# Nanobody swaps against a malonate decarboxylase subunit

The target is biotin-independent malonate decarboxylase subunit beta from Legionella sp. PC997.

Target sequence: MILLIDSGGVRLHEANAGELAISEIIRALFEARHHGITTIGVVCGRNGAFGGMGIISACLDYLVINEVGRIGVSGPEVIQAVAGIKAFNSQDRALVWRVYGGKTRYLQDIAQSYVGSNVVAIRSELIAGLDKCTPLDLNSIKQKHNLLKKRVQETQGYQEEGAYLNKVAPKYAATLFDMNEEEFLNAAKSIKS

Starting nanobody, numbered sequentially along the chain: QVQLVESGGGSVQAGGSLRLSCAASGRYFSFYNMAWFRQAPGKERENVAVILAFDGFTYYAESVKGRFTISRDNAKNTVYLQMNSLKPEDTAVYYCAAFGNGYGGSGPEDLVQYWGQGTQVTVSS

Predicted structure:
């Protein structure tokens, strides 16, 4: 099963209905995995995967992202509105992509594949994702969900994503987000253990 | 249907420390961004700190940077605010907040989905 994900999230006044729908989708993904159905996501659209779709994306077996793609719970404007512009400026595109973008999500193993915007490259990574995915049970999906919970704990204590990158990738932190695809993937081999 | 209950408030001398806790009930705690707000008498409620749901990146008001640390324990459904080097101007009612599962609105009152009832922090000189 392949999901093409391009979603901004749920509206606040609909949050309870959206949470129930997300819960039913996650349960269905667990059932699909139990029956040997591999789930692959593509987050390459301008709207990204936010809110419940961000959570659903993280529960898939294989996730493909590109330079345009973004994954999170809240969009940058929501963070700015709560934290204030001095703490988080949603108009700062470099900041937004450092927090939500494909390079960061690939380095965090939230996305397993980082590709260019070329449709042929995206298709090739989908095929590679099918070959890399083994039949998994519902416990493996639960383990991935628990891994995402654990990552919150691993990144606590860093006030900004820049501080995180300076710790895990000091050689590349200043230049990482200006790299092209090939340069980035080469750097990522050094960063990812 | 998330309920938030703060604890750990109280009185402390300037330079002291306090740790606030926010116990959350309900489903999907780990999928909410969490925040601490405070309101001093006669002032607007202001954000103190934010912790993102997905990766746990943190953002702080300038007035508390380096002194306060927000953290979360998803296994315990709890958010913490460690407050060090407390000053009299930190005296306020502190509120736990959950947000980020929705989209729309223009300020904290529209974007925060759940508020706690607040806990008093008093810092004497």
């Amino acid at each position: 099963m392949i999901l093409l994900i391009d979603s901004g999230g749920v509206r606040l006044h609909e949050a309870n209905a959206g949470e129930l729908a997300i819960s039913e989708i996650i349960r269905a993904l667990f059932e699909a995995r139990h029956h040997g159905i591999t789930t692959i996501g593509v987050v390459c659209g301008r709207n990204g995967a936010f809110g419940g779709m961000g959570i659903i994306s993280a529960c898939l077996d294989y996730l493909v992202i590109n330079e345009v793609g973004r994954i999170g719970v809240s969009g940058p404007e929501v963070i700015q509105a709560v934290a204030g512009i001095k703490a988080f400026n949603s108009q700062d595109r470099a900041l937004v992509w450092r927090v939500y973008g494909g390079k960061t999500r690939y380095l965090q193993d939230i996305a397993q594949s980082y590709v260019g915007s070329n449709v042929v490259a995206i298709r090739s990574e989908l095929i590679a994702g099918l070959d890399k995915c083994t039949p998994l049970d519902l416990n493996s999906i639960k383990q991935k969900h628990n891994l995402l919970k654990k990552r919150v704990q691993e990144t606590q204590g860093y006030q900004e994503e820049g501080a995180y990158l300076n710790k895990v990738a000091p050689k590349y932190a200043a230049t990482l987000f200006d790299m092209n695809e090939e340069e980035f993937l080469n750097a990522a081999k050094s960063i990812k253990s | 249907q998330v309920q938030l209950v703060e604890s750990g408030g109280g009185s402390v001398q300037a330079g002291g420390s306090l740790r606030l806790s926010c116990a959350a009930s309900g489903r999907y705690f780990s999928f909410y961004n969490m925040a601490w707000f405070r309101q001093a008498p006669g002032k607007e409620r202001e954000n103190v700190a934010v912790i993102l749901a997905f990766d746990g990146f943190t953002y702080y008001a300038e007035s508390v940077k380096g002194r306060f640390t927000i953290s979360r324990d998803n296994a315990k459904n709890t958010v913490y605010l460690q407050m060090n080097s407390l000053k009299p101007e930190d005296t306020a009612v502190y509120y736990c907040a959950a947000f980020g599962n929705g989209y729309g609105g223009s300020g904290p009152e529209d974007l925060v989905q759940y508020w706690g009832q607040g806990t008093q922090v008093t810092v004497s000189s």

All structures and binding effects here are computed predictions, not measurements.

## N to Q at position 101, V to I at position 112

In the binder's CDR3, N101 grazes target V10, and V112 has no stable contact. In the modelled complex, this variant binds more favorably than the start and becomes the incumbent, the best design so far.

Q101 makes a backbone hydrogen bond with target V10 and reaches E19, while I112 meets target V82. Extra reach may help at either position.

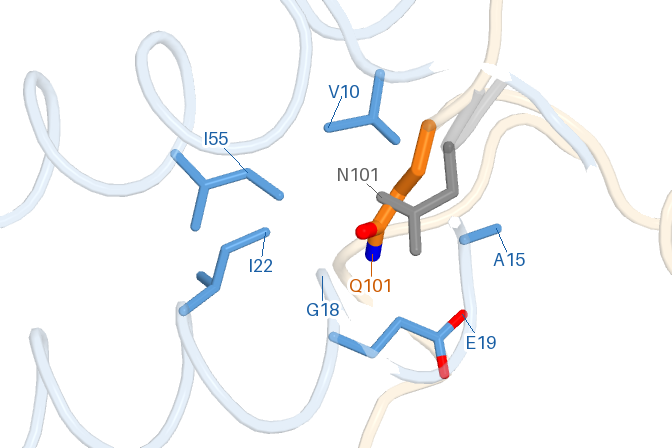
N to Q at position 101 near target V10 and E19, with the old side chain gray, the new one orange and target residues blue. Only one of the repeated predictions is pictured each time, with dashes for its possible hydrogen bonds; the text follows the consensus of the predictions, so the two can differ.

## N to Y at position 33

CDR1's N33 hydrogen-bonds to target S74. In a word, the prediction is worse.

Y33 bonds to the target's S74 backbone and Y100 and touches V78 and I79, but binder Y32 and F99 lose contacts. The ring probably crowds its neighbors.

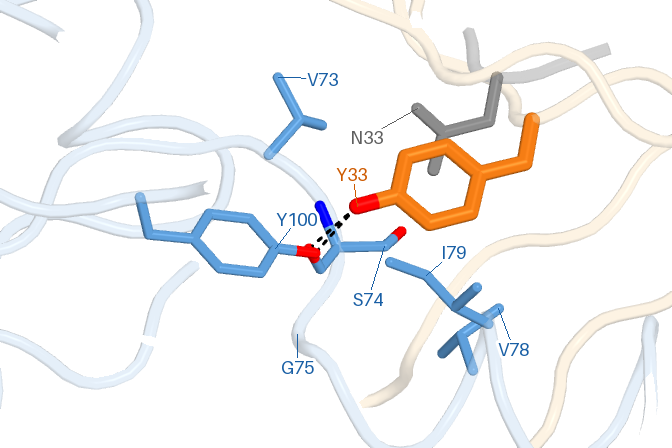
N to Y at position 33, near target S74, V78, I79 and Y100.

## F to M at position 54, D to L at position 55

In CDR2, F54 lies against target G54, A58 and I71 through V73, while D55 forms a salt bridge with target R105. Predicted binding is on par with the incumbent, which stays.

M54 keeps only I71. L55 trades the bridge for packing against target R105, Q108 and I110, plus a backbone bond to T155, perhaps offsetting the losses.

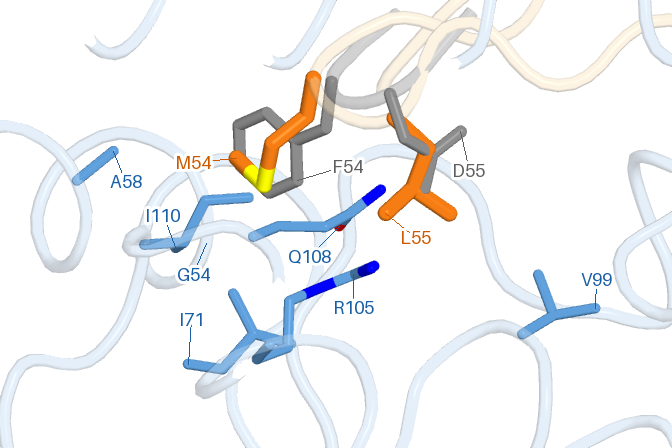
F to M at position 54 and D to L at position 55, near target I71, R105 and I110.

## T to L at position 58

CDR2's T58 runs alongside target G157 through Q159, hydrogen-bonding to the backbone of Y158 and Q159. This swap is a large setback for predicted binding.

L58 retains only G157 contact, and the binder shifts, losing CDR1 contacts with target S23 and I55. Leucine lacks both threonine's hydroxyl and its strand-friendly beta branch, so it may disrupt the backbone pairing.

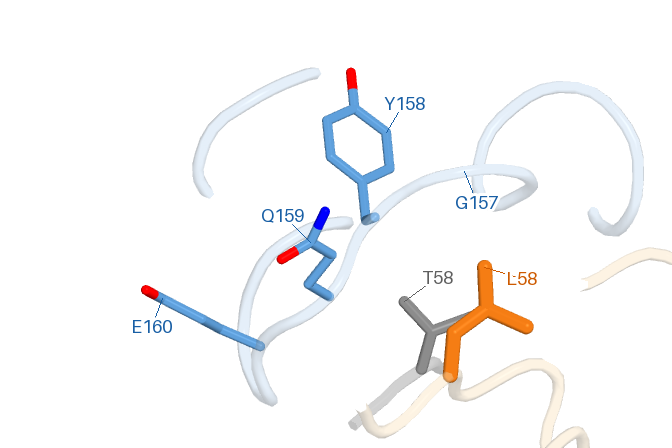
T to L at position 58, beside target G157 through E160.

## Y to L at position 28, F to P at position 57

CDR1's Y28 touches target E19 and hydrogen-bonds to S23. CDR2's F57 sits against target V99, T104, T155, E161 and Y164. The modelled variant binds less favorably than the incumbent.

L28 keeps only E19, P57 meets target G157 and Q159, and the binder shifts, breaking the D55 salt bridge. Proline may distort CDR2, though the lost Y28 hydroxyl could also matter.

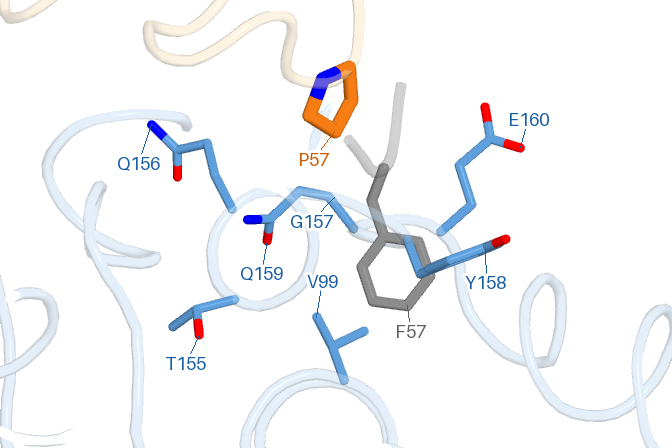
F to P at position 57, near target V99, G157 and Q159.

## Y to N at position 32, F to T at position 54

CDR1's Y32 hydrogen-bonds to target E19, and binder F54 covers the patch around target I71. The computed verdict is far worse.

N32 has no lasting contact, T54 touches only target V73, and binder Y28 and F31 lose contacts too. Shrinking both aromatics probably removes too much packing, but the blame cannot be divided.

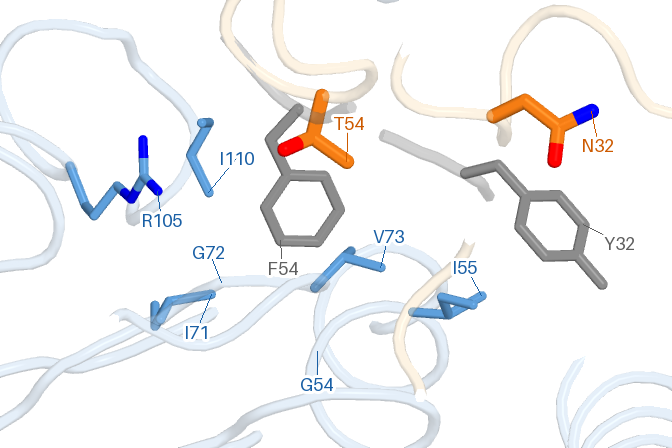
F to T at position 54, from the variant with Y to N at position 32, near target I71 and V73.

## L to R at position 111

CDR3's L111 rests against target V78, A81 and V82. The variant is predicted to bind about as tightly as the incumbent, which stays.

R111 keeps A81 and V82, while binder Y103 loses target V10. Arginine's aliphatic stem can plausibly stand in for leucine.

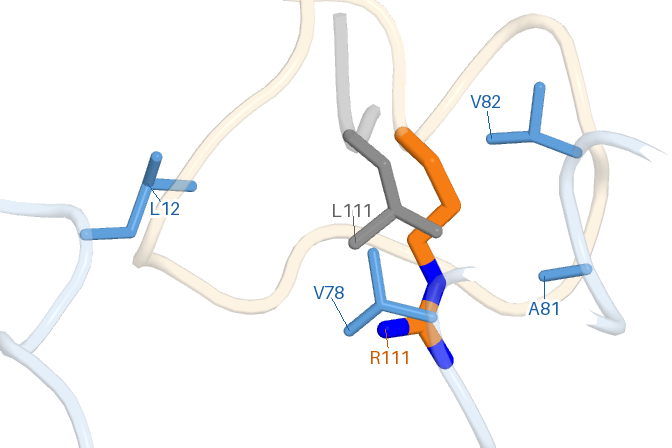
L to R at position 111, near target V78, A81 and V82.

## D to S at position 55, T to F at position 58

Binder D55 pairs with target R105, and T58 bonds to the target's Y158 and Q159 backbone. Together, these swaps set predicted binding back.

S55 makes a backbone bond to target T155 but no salt bridge. F58 touches target G157 through Q159 without hydrogen bonds. Lost backbone pairing would fit the earlier leucine result, although serine may contribute.

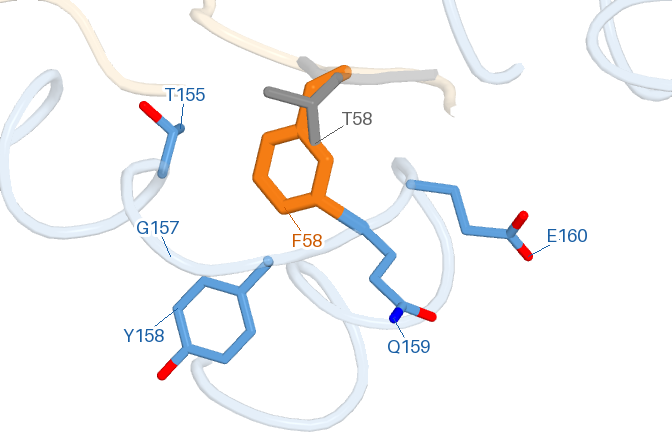
T to F at position 58, beside target G157, Y158 and Q159.

## I to F at position 51

CDR2's I51 touches target Q156. In the modelled complex, the variant binds as favorably as the incumbent and is not kept.

F51 touches the same residue, so the larger ring seems to add little.

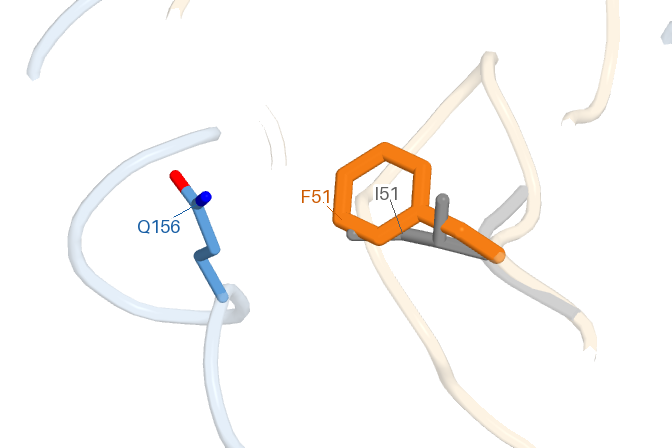
I to F at position 51, beside target Q156.

## L to F at position 111

Binder L111 again starts against target V78, A81 and V82. In a word, the forecast is neutral, so leucine stays.

F111 keeps those partners, while binder Y103 trades target G9 and V10 for V78. This helix surface appears to accept bulk without rewarding it.

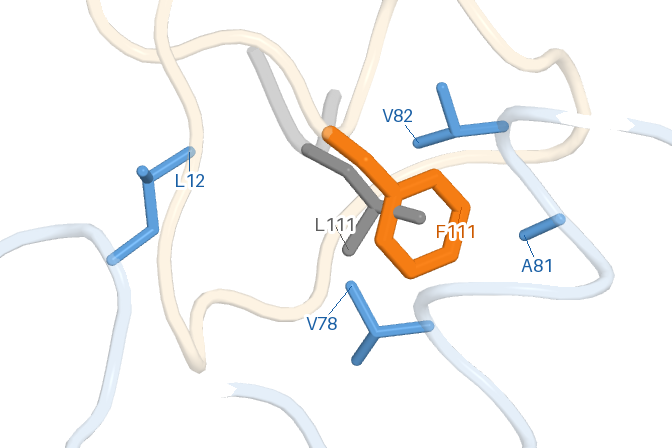
L to F at position 111, near target V78, A81 and V82.

## N to D at position 33

Binder N33 hydrogen-bonds to target S74. The variant is predicted to bind more tightly and becomes the incumbent.

D33 bonds to both the side chain and backbone of S74 and touches target V73. A compact carboxylate probably accepts these bonds without the crowding suspected for tyrosine.

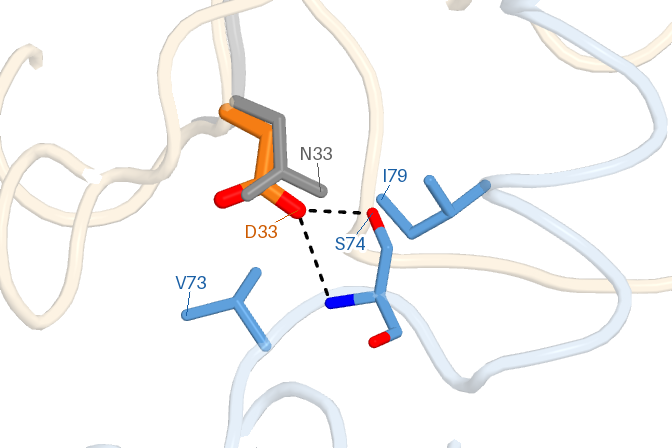
N to D at position 33, near target V73 and S74.

## R to F at position 27, F to L at position 99

CDR1's R27 has no consistent contact, while CDR3's F99 lies against target S74, V78, I79 and V82. The pair improves predicted binding and is carried forward.

F27 only brushes target E19, and L99 keeps S74 and V82. Binder G100 gains a backbone bond to S74, and Q101 reaches target G51 and V73. CDR3 may settle better, but neither swap is tested alone.

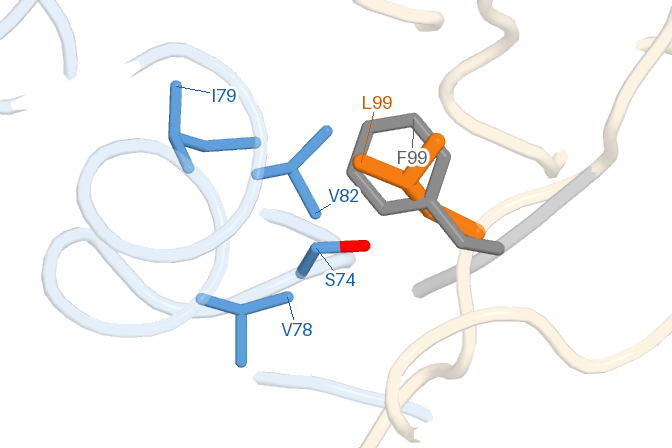
F to L at position 99, near target S74, V78, I79 and V82.

## V to L at position 50, F to R at position 57

In CDR2, V50 skims target I79, V82 and A83, and F57 spans target V99 and Y158 through E161. Modelled binding is less favorable than the incumbent's.

L50 meets I79, and R57 keeps V99 and forms a salt bridge with E161. However, binder D55, G56 and T58 lose bonds to the target's Q156 and G157 backbone, which may outweigh that gain.

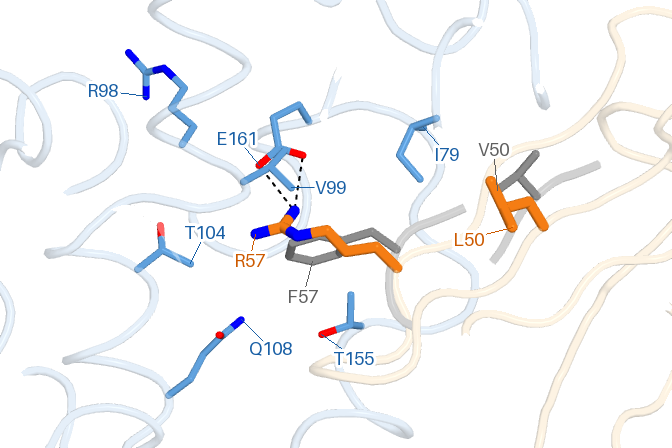
F to R at position 57 and V to L at position 50, near target I79, V99 and E161.

## T to V at position 58, L to F at position 99

Binder T58 bonds to the target's G157 and Y158 backbone, and L99 touches target S74 and V82. The prediction comes out even, so the incumbent stays.

V58 preserves backbone pairing with Y158, unlike leucine or phenylalanine, suggesting that a small branched shape matters more than the hydroxyl. F99 regains target V78 and I79 while binder G100 loses its S74 bond. The swaps could mask each other.

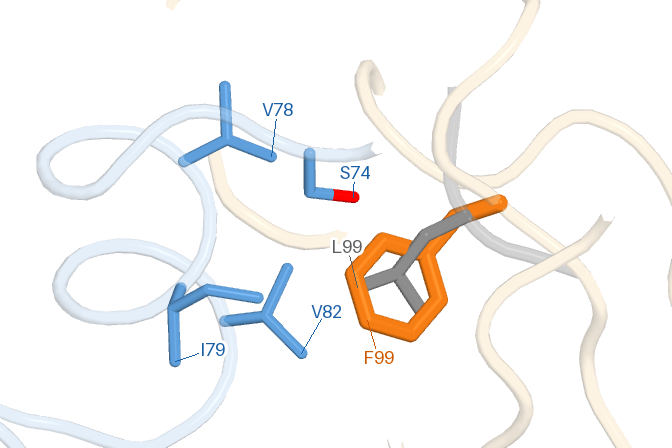
L to F at position 99, near target S74, V78, I79 and V82.

## F to R at position 57, G to V at position 102

Binder F57 lies across target V99 and Y158 through E161, and CDR3's G102 pairs with the target's V10 backbone. Predicted binding is looser than the incumbent's.

V102 touches V10 without that bond. R57 bridges to E161 and bonds to the target's R98 backbone, yet neighboring CDR2 contacts again drop away. The repeat casts suspicion on arginine without isolating it.

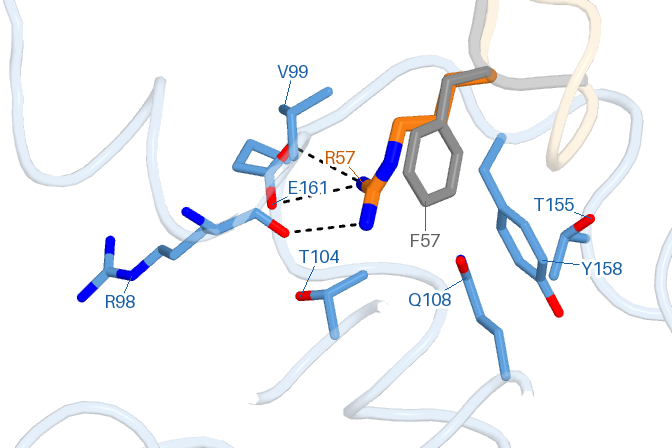
F to R at position 57, near target R98, V99 and E161.

## Y to F at position 59, P to Y at position 108

CDR2's Y59 touches target I79, A87 and F88 and bonds to the Q159 backbone. CDR3's P108 has no persistent contact. The pair is neutral for predicted binding and is not kept.

F59 keeps the packing without the bond, and Y108 reaches target V82. Either the hydroxyl matters little or the new contact compensates.

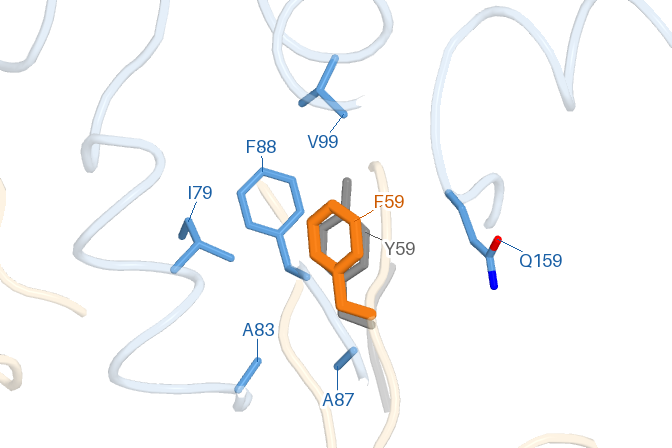
Y to F at position 59, near target I79, A87, F88 and Q159.

## F to L at position 31, L to Y at position 111

CDR1's F31 touches target I26 and I55, and binder L111 meets target V78, A81 and V82. The modelled variant binds as favorably as the incumbent, which stays.

L31 keeps only I55, while Y111 adds target L12. The trade may balance, and position 111 again looks tolerant.

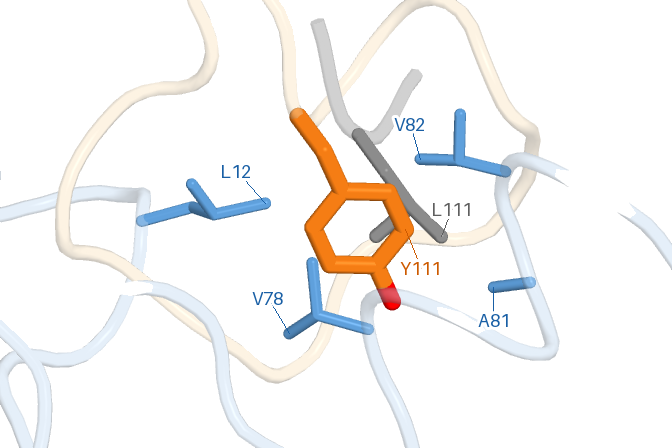
L to Y at position 111, near target L12, V78, A81 and V82.

## The overall best and what the target wants

The best design carries F27, D33, L99, Q101 and I112. It is predicted to bind far better than the start, with a confidently modelled interface.

Final sequence: QVQLVESGGGSVQAGGSLRLSCAASGFYFSFYDMAWFRQAPGKERENVAVILAFDGFTYYAESVKGRFTISRDNAKNTVYLQMNSLKPEDTAVYYCAALGQGYGGSGPEDLIQYWGQGTQVTVSS

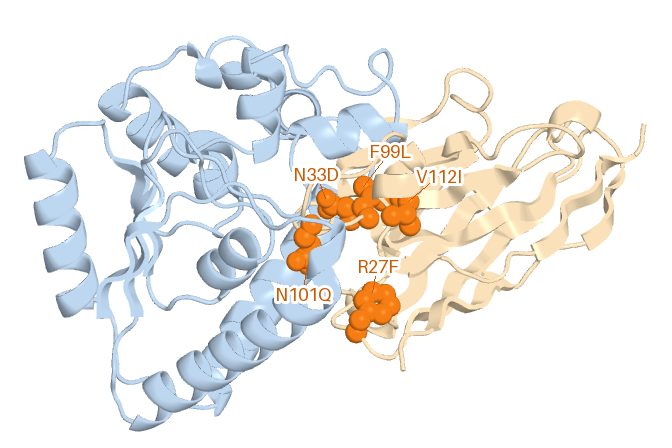
The final complex, with the target pale blue, the binder pale orange and side chains that differ from the start as orange spheres.

The predictions favor a CDR2 that pairs with the target's Q156 through Q159 backbone, with a small beta-branched residue at binder position 58. Around it, they favor F54 against the target's I71 patch, F57 against V99 and a ring at position 59 near F88. Binder D55 pairs with target R105, though leucine is tolerated there alongside M54.

At target S74, they favor a compact hydrogen-bond acceptor, aspartate at binder position 33, the only gain traced to a single swap. In CDR3, they favor L99 near target V82, Q101 near V73 and G102 pairing with V10, though the evidence comes from paired swaps. Binder positions 51 and 111 accept larger residues without benefit.

The predictions argue against tyrosine at binder position 33, leucine at 58, and shrinking Y32 and F54 together. With less certainty, they also disfavor phenylalanine at 58 and proline or arginine at 57.